# Designing a nanobody against a TCA17-like protein

The target is the TCA17-like protein from Saccharomycetaceae. Residues are numbered sequentially along each chain.

Target sequence: MSLVPCFVSLIDELDKPILIYVPNETENELNDVLKYNVLSNISLDYFESPLITWTSLDTKPLLKSIFQLEGVSVFGMLIKQTGLKIVIGFAQNTLNGGDDELKEIDQIFESVRKIYVRVKCNPLIANGDEISTVESLERKFDELFTSTEVEL

Starting nanobody: QVQLQESGGGLVQPGGSLRLSCAASGFTLSLLGVGWFRQAPGKEREFVAASTGSGSSTNYADSVKGRFTISTDNAKNTVYLQMNSLNSGDTAVYYCAATNDFSRPGPDDEEYDYWGQGTQVTVSS

Folding the sequences together gives this model.
């Protein structure tokens, strides 16, 4: 996987942020993290619009490009069965718009969704312990997106 | 926001050709699905053609297949409709439209989020 997002945002059915993950986050990125929080919040208006279709007739979630702002292209997916919203931003200068890239973006969304389901369905992470859930999500996203990937 | 501006309409004789242009701003065209629709006076708006922004997949109404070609120029952020072998049934206002569902632009006008103002095409002898 060669494309790395600027941020991954998970938002629950009540529009409560679960996590905003920033790959390779450092203290020098504080202004970027604040920007990504704003971009994630802007996306909520798109999910709540009755004029926008987020699920196909066969109930498959639709991946959409939502908006571009502040050098970031923002994509979204709504999992209607659970109300989970996935929002992922990419730096505009890393996108070429080709079919291979759009397929990679779709694969990133699938990987994020699968990670969330695995963490949420693990009873050992338990039962509304938000700190353990967030830490587990961050660890698995680090494995997915960081350069510390172990060759297998 | 995405803004779409059509141009290139006009009067043309039957059998003639015309190329419509649609300049997009406020969004990268390759991340949109794009389409052309038309509406003759007193009729419902009808689908003409659609494309992925990359141009990799296209779809045409049966009434225009073989005569019209949709294309994109991502360097100019512009969509084109090349119209050949025009007949009086092609007289209409032509609208450019776009959708954030970049993977499957189709014939359903309700799936399109952004619309241009339209450009008149008149085919008359």
């Amino acid at each position: 996987m060669s494309l790395v997002p600027c941020f991954v945002s998970l938002i629950d059915e009540l529009d409560k942020p679960i996590l905003i993950y920033v790959p390779n986050e450092t203290e020098n990125e504080l202004n970027d993290v604040l920007k990504y929080n704003v971009l994630s919040n802007i996306s909520l208006d798109y999910f709540e619009s009755p004029l926008i279709t987020w699920t196909s007739l066969d109930t498959k979630p639709l991946l959409k490009s939502i908006f571009q702002l502040e050098g970031v292209s923002v994509f979204g997916m709504l999992i209607k069965q659970t109300g989970l919203k996935i929002v992922i931003g990419f730096a505009q200068n890393t996108l070429n718009g080709g079919d291979d890239e759009l397929k990679e973006i779709d694969q990133i969304f699938e990987s994020v969704r699968k990670i969330y389901v695995r963490v949420k369905c693990n009873p050992l992470i338990a039962n509304g312990d938000e700190i353990s859930t967030v830490e587990s999500l961050e660890r698995k996203f680090d494995e997915l997106f960081t350069s510390t990937e172990v060759e297998l | 926001q995405v803004q779409l501006q059509e141009s290139g309409g006009g009067l043309v004789q039957p059998g003639g050709s015309l190329r419509l242009s649609c300049a997009a701003s406020g969004f990268t065209l390759s991340l949109l699905g794009v389409g052309w629709f038309r509406q003759a006076p007193g009729k419902e708006r009808e689908f003409v053609a659609a494309s992925t922004g990359s141009g990799s997949s296209t779809n045409y109404a049966d009434s225009v297949k073989g005569r019209f070609t949709i294309s994109t120029d991502n360097a100019k952020n512009t969509v084109y409709l090349q119209m050949n072998s025009l007949n009086s049934g092609d007289t209409a206002v032509y609208y450019c439209a776009a959708t954030n569902d970049f993977s499957r632009p189709g014939p359903d006008d309700e799936e399109y989020d952004y619309w241009g103002q339209g450009t008149q095409v008149t085919v008359s002898s």

Every structure and every binding result described here is computed from modelled complexes of nanobody and target; nothing has been measured in a laboratory.

## The CDR2 loop and the start of CDR1

The starting design is the first reference. Its model gives no trustworthy placement on the target, so the contacts of its residues can't be read. The first mutant carries S54R in CDR2, trading a small polar side chain for a long, positively charged one. It ranks worse than the reference, which stays in place. The mutant has no reliable placement either, so the contacts can't say why.

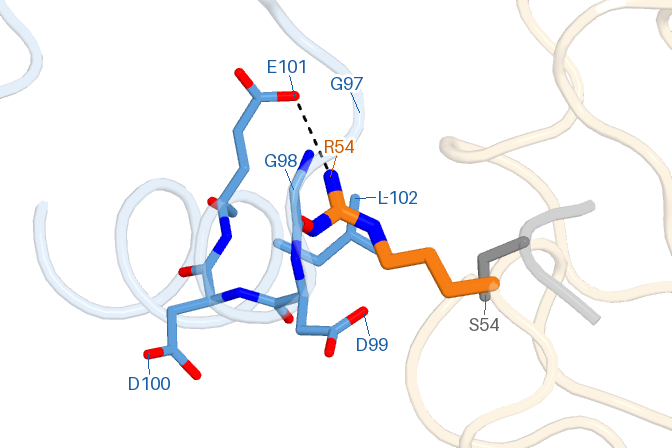
Close-up of S54R, with the old side chain in gray, the new one in orange and target residues including G97, D99 and L102 in blue. These views use one predicted model apiece and draw its polar contacts as dashes; a bond that most other predictions lack is treated as absent in the text.

The next mutation is L32Y in CDR1, which replaces a greasy side chain with a larger aromatic one ending in a hydroxyl. What L32 touches in the reference is unknown. Predicted affinity decreases, and the reference is kept. With no dependable pose before or after, the cause stays open.

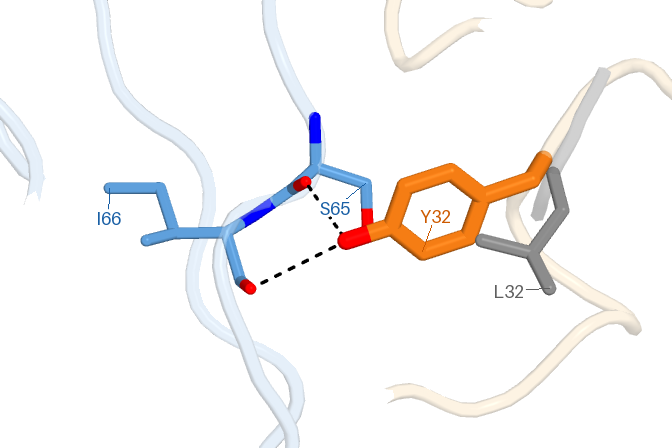
Close-up of L32Y beside target residues S65 and I66.

Now three mutations arrive together: G26T and F27V in CDR1, and N100Q in CDR3. The first adds a side chain where there was none, the second swaps an aromatic ring for a smaller greasy group, and the third lengthens a polar side chain. This mutant ranks lower than the reference and is set aside. Neither model shows a settled interface, and the result can't be assigned to any one of the three.

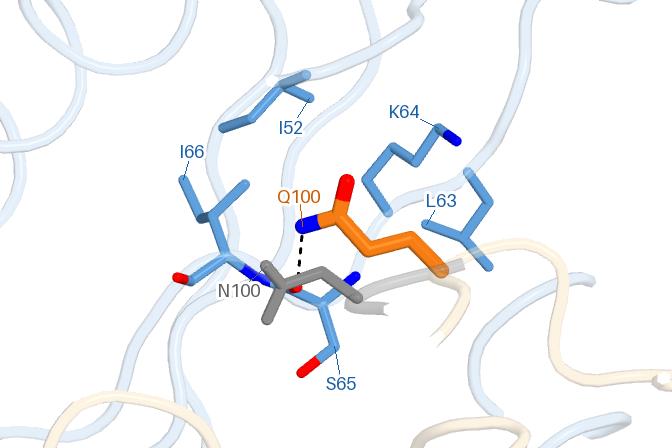
Close-up of N100Q near target residues L63, K64, S65 and I66.

## The CDR3 loop

Y114F, near the end of CDR3, removes a hydroxyl and leaves the aromatic ring. The contacts of Y114 are still unknown at this stage. Predicted binding is weaker, so the reference keeps its tyrosine. Since the hydroxyl is all that changes, it probably does something useful, though the models don't yet show what.

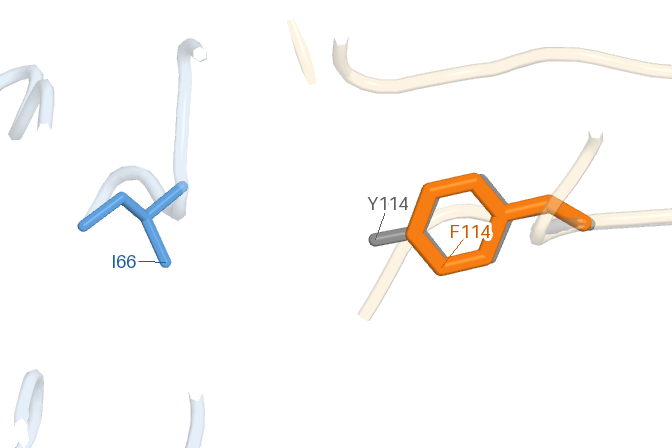
Close-up of Y114F next to target residue I66.

F102Y makes the opposite exchange elsewhere in CDR3: the ring stays and a hydroxyl is added. F102, too, has no contacts that can be trusted. This mutant ranks better and becomes the reference. It also comes with a readable interface, in which Y102 lies against the target's L63, K64, S65, F75 and L102. The added hydroxyl may be what helps, but this model shows no hydrogen bond from it.

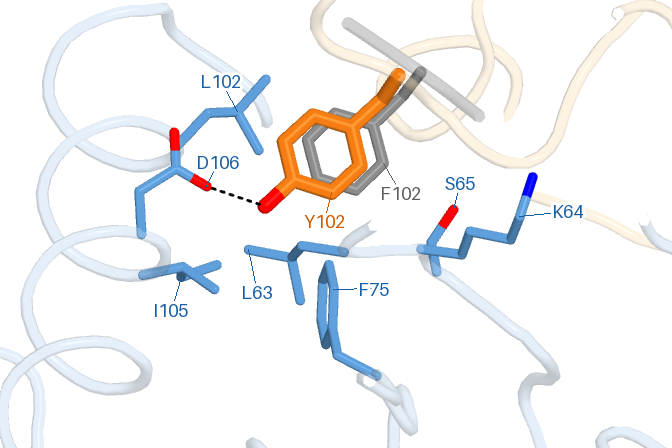
Close-up of F102Y among target residues L63, S65, F75, L102 and D106.

## CDR1, CDR2 and CDR3 around K64 and S65

With contacts now visible, L32 in CDR1 turns out to make only slight contact with the target's S65. The mutation L32F gives it a bulkier, aromatic side chain. The mutant ranks far worse, and the reference is unchanged. The modelled placement is no longer reliable, and so faint a starting contact doesn't explain so large a drop.

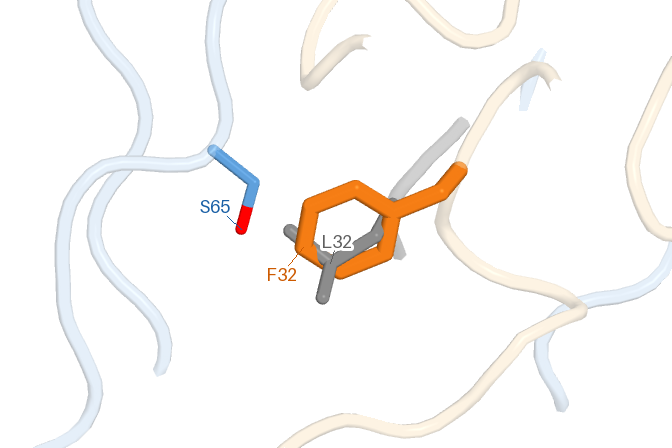
Close-up of L32F beside target residue S65.

The next mutant combines S54D in CDR2 with D101E and D113S in CDR3. In the reference, the side chain of S54 hydrogen-bonds to the target's D99, D101 lightly touches L62, L63 and K64, and D113 rests against L51. The combination is predicted to be strongly deleterious, and the dependable pose is lost, so the reference stands. One plausible contributor is S54D, which would put a negative charge close to the acidic D99, but the three changes can't be separated.

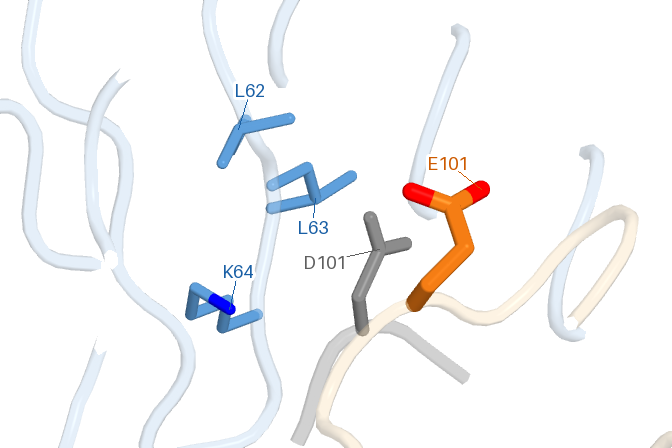
Close-up of D101E, with the mutant laid onto the earlier design's pose, near target residues L62, L63 and K64.

N100G strips a CDR3 residue of its side chain. N100 is busy in the reference: it packs against the target's K64 and S65, its side chain hydrogen-bonds to the backbone of S65, and its own backbone bonds to both the backbone and the side chain of S65. Predicted affinity increases by a large margin, and the mutant becomes the reference. G100 keeps only the backbone-to-backbone hydrogen bond with S65. Nearby, D101 now packs against K64, while Y102 no longer does. Perhaps a bulky side chain is simply a poor fit here, where the two backbones meet.

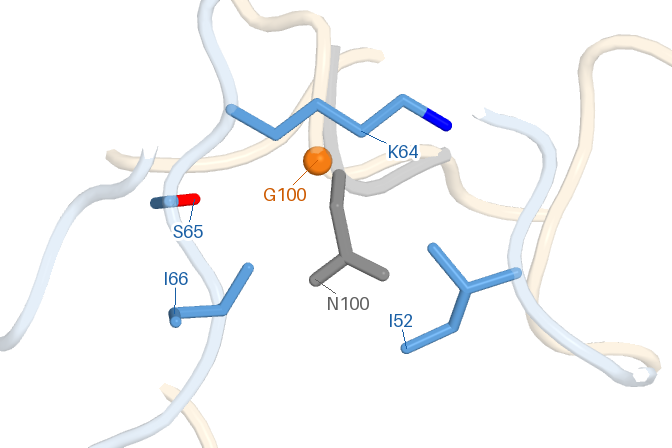
Close-up of N100G near target residues I52, K64, S65 and I66.

## CDR1 alongside S65 to Q68

T28 in CDR1 reaches the target's Q68 in two ways, with a hydrogen bond from its backbone and another from its side chain. The mutation T28N keeps the position polar but changes the hydroxyl to an amide. The mutant ranks worse than the reference and is not carried forward. N28 retains the backbone hydrogen bond and packs against Q68, but its side chain no longer hydrogen-bonds there, which may account for the loss.

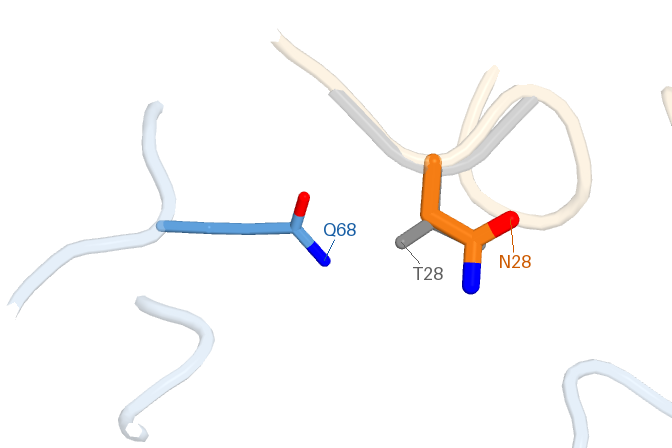
Close-up of T28N beside target residue Q68.

Three mutations come next: F27S and S30K in CDR1, with R104Q in CDR3. In the reference, F27 spreads over the target's S65, I66, F67 and Q68, S30 sits against G97, and R104 forms a salt bridge with D58, although the positively charged K60 is also close. Predicted binding is far weaker, and the reference remains. S27 touches only F67, and Q104 has no lasting contact. K30 gains a side-chain hydrogen bond to the backbone of L95. Elsewhere, S54 loses its bond to D99, and T28 swaps its hydrogen bonds to Q68 for packing. Losing both a greasy surface and a charge pair would fit the result, but the shares of the three mutations are unknown.

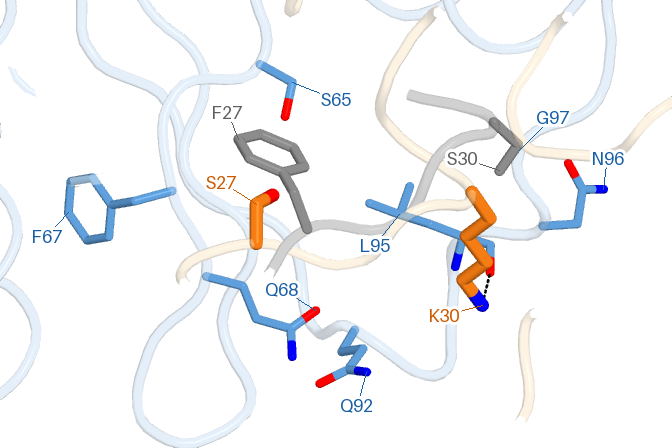
Close-up of F27S and S30K near target residues S65, F67, Q68, L95 and G97.

## From D99 to D106

S54R is tried again, now on a reference that contains Y102 and G100. Here the side chain of S54 hydrogen-bonds to the target's D99. The mutant again ranks lower than its reference, which is retained. Yet R54 does find its opposite charge, forming a salt bridge with D99 and packing against D99 and L102. S30 loses its contact with G97, while the backbone of G100 gains a hydrogen bond to S65. On paper these contacts look at least as good, so they don't explain the drop.

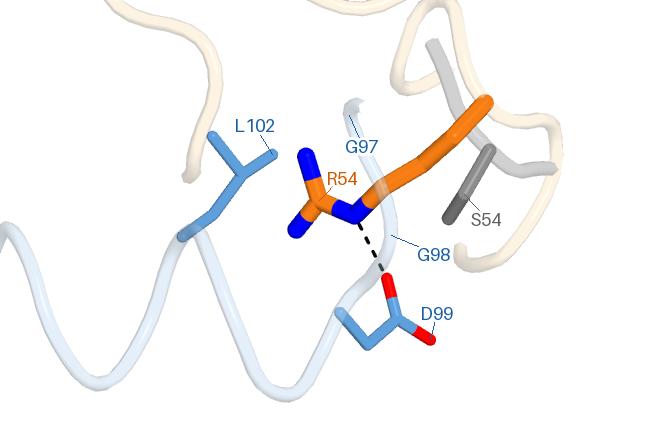
Close-up of S54R near target residues G97, G98, D99 and L102.

The next mutant changes three CDR3 positions: Y102V, R104L and D113S. In the reference, Y102 packs against the target's L63, F75 and L102 and hydrogen-bonds to D106. R104 pairs with D58, with K60 nearby. D113 packs against I52, forms a salt bridge with K64 and hydrogen-bonds to the backbone of T53. The mutant ranks far worse, and none of its changes is kept. V102 loses F75 and D106, L104 has no stable partner, and S113 is left with a hydrogen bond to the backbone of L51. D101 picks up a salt bridge with K64, but this evidently doesn't compensate. The lost ring and charges are a reasonable explanation as a group, with no way to rank them.

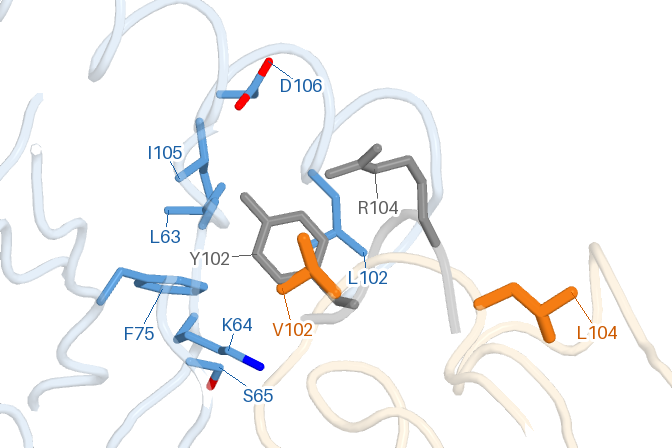
Close-up of Y102V and R104L near target residues L63, F75, L102 and D106.

D109P puts a rigid proline into CDR3 in place of an acidic residue. D109 has no lasting contact with the target. The mutation is predicted to be neutral, and the reference stays as it is. P109 makes no lasting contact either, although D113 loses its hydrogen bond to the backbone of T53. A position that doesn't touch the target can probably tolerate such a swap.

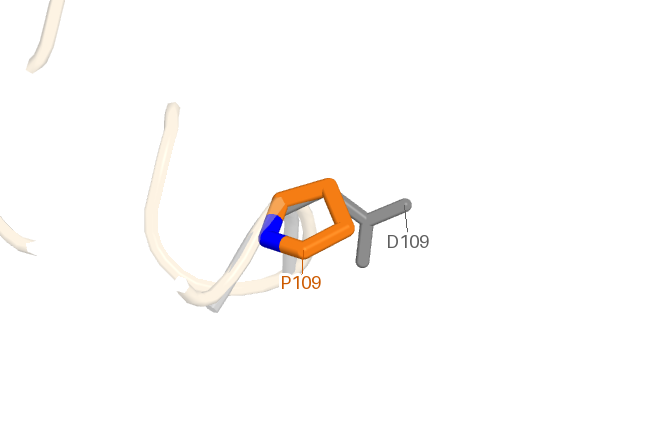
Close-up of D109P, where no target residue is close enough to be drawn.

## Positions 27, 102 and 31

F27Y adds a hydroxyl to the CDR1 ring that packs against the target's S65, I66, F67 and Q68. Predicted affinity decreases, so phenylalanine stays in the reference. Y27 keeps all of that packing and even gains a hydrogen bond to S65. The contacts therefore don't explain the result; a possible reason is the cost of burying an extra polar group.

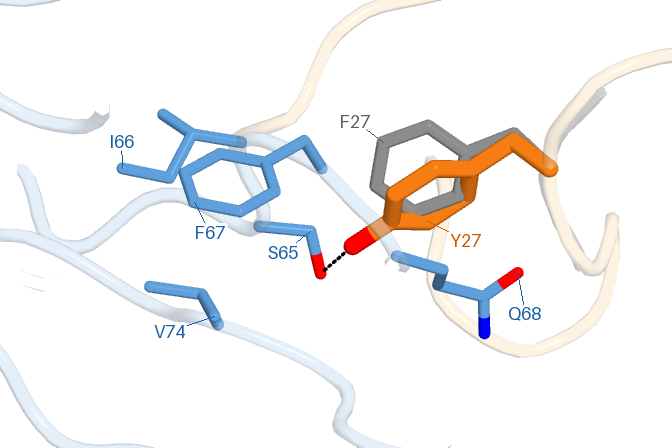
Close-up of F27Y near target residues S65, I66, F67 and Q68.

Y102L returns to the CDR3 tyrosine that packs against the target's L63, F75 and L102 and hydrogen-bonds to D106. Leucine is greasy but has neither ring nor hydroxyl. The mutation is predicted to be highly deleterious, and the reference holds. L102 of the nanobody still packs against the same three target residues and gains a backbone-to-backbone hydrogen bond with L63, but the bond to D106 is gone. S30 and S54 also lose their contacts with G97 and D99. With only one residue changed, the result suggests that greasiness alone is not enough here.

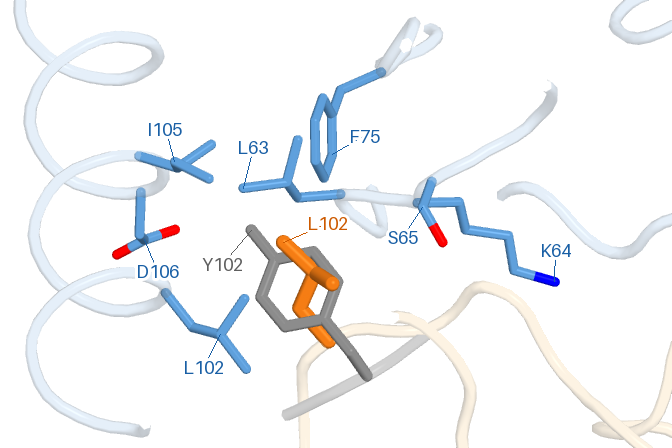
Close-up of Y102L near target residues L63, F75, L102 and D106.

L31T shortens a greasy CDR1 side chain and makes it more polar. L31 packs against the target's F75, and its backbone hydrogen-bonds to S65. The mutant ranks far lower than the reference and is dropped. Its model has no dependable placement, so no new contacts can be described. Threonine probably covers the aromatic F75 less well.

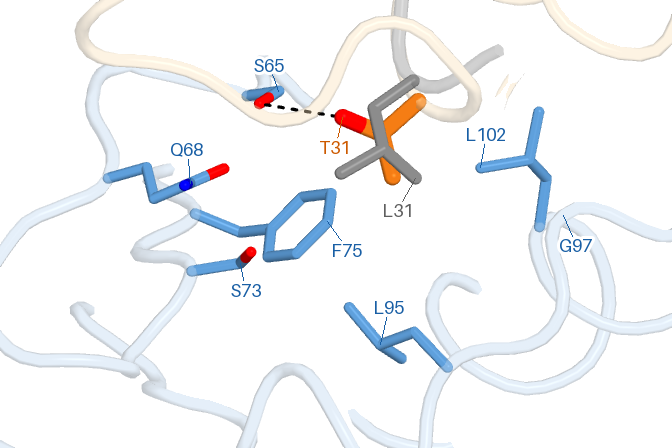
Close-up of L31T near target residues S65, F75, L95 and L102.

## CDR1 and CDR2 together

This mutant joins T28N and L32F in CDR1 with S54R in CDR2. In the reference, T28 hydrogen-bonds to the target's Q68 through both backbone and side chain, L32 grazes S65, and the side chain of S54 bonds to D99. The mutant ranks better and becomes the reference. F32 now packs against S65 and I66. R54 leaves D99, packing instead against N96 and G97 and hydrogen-bonding to the backbone of N96. N28 has only a faint contact with Q68, but the backbone of G26 now pairs with that residue's backbone. F27 keeps F67 and gives up its other contacts, L31 adds L95, and V2 in the framework reaches Y46. The larger side chains at 32 and 54 may help by covering more surface, but the gain belongs to the trio: no mutant isolates any one member on this reference.

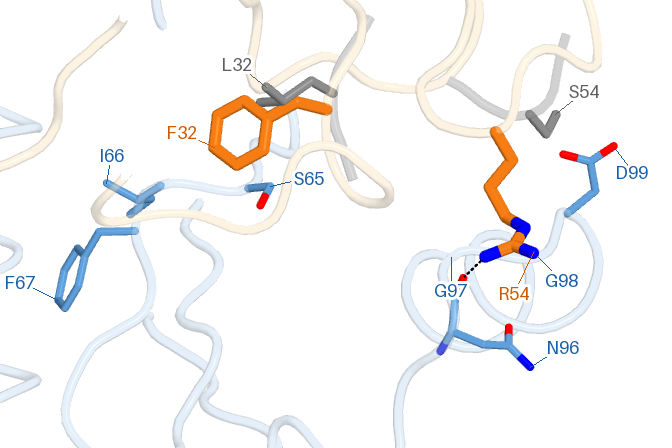
Close-up of S54R and L32F near target residues S65, I66, N96, G97 and D99.

This is the best design overall, and it ranks far better than the starting nanobody. It carries T28N, L32F, S54R, N100G and F102Y.

Final nanobody: QVQLQESGGGLVQPGGSLRLSCAASGFNLSLFGVGWFRQAPGKEREFVAASTGRGSSTNYADSVKGRFTISTDNAKNTVYLQMNSLNSGDTAVYYCAATGDYSRPGPDDEEYDYWGQGTQVTVSS

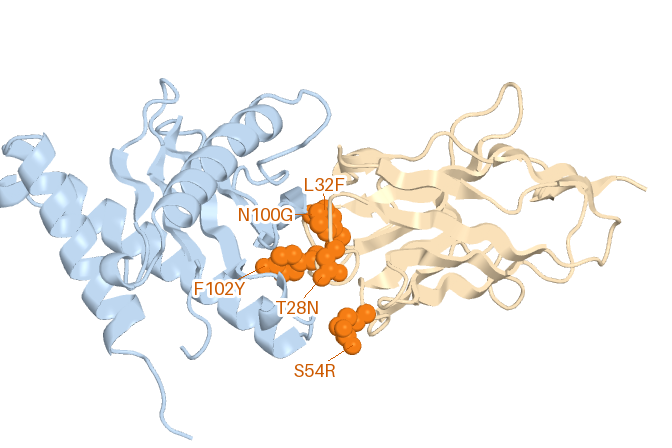
The whole final complex, with the target in pale blue, the nanobody in pale orange and the side chains that differ from the start as orange spheres.

## What this target wants from a binder

The predictions favor a nanobody that lays CDR1 and CDR3 along the target's S65 to Q68 stretch and fills the greasy patch formed by L63, F75 and L102.

Position 102 has the clearest preference: an aromatic ring with a hydroxyl, which can cover that patch and reach D106. Phenylalanine ranks below tyrosine, leucine far below it, and valine fares badly in a group of changes. Position 100 favors glycine, which leaves room for backbone pairing with S65. Position 31 favors a greasy side chain against F75.

Position 27 favors plain phenylalanine. Tyrosine ranks lower on its own, and valine and serine do so only in groups. Position 114 favors tyrosine, whose side chain hydrogen-bonds to the backbone of I66 in the final model. An acid at position 113 can pair with K64, though its replacement by serine was tested only alongside other mutations.

Positions 28, 32 and 54 call for caution. Asparagine, phenylalanine and arginine each rank worse when introduced alone, yet better as a trio, so they are best treated as a set. The phenylalanine was tested alone before glycine was in place at 100, so that change in background may matter too.

The things to avoid are a small or purely greasy residue at 102, a polar one at 31 and a side chain at 100. An added acid near D99 also looks risky, though the evidence comes from a combined mutant. Position 109, which doesn't touch the target, appears free to vary.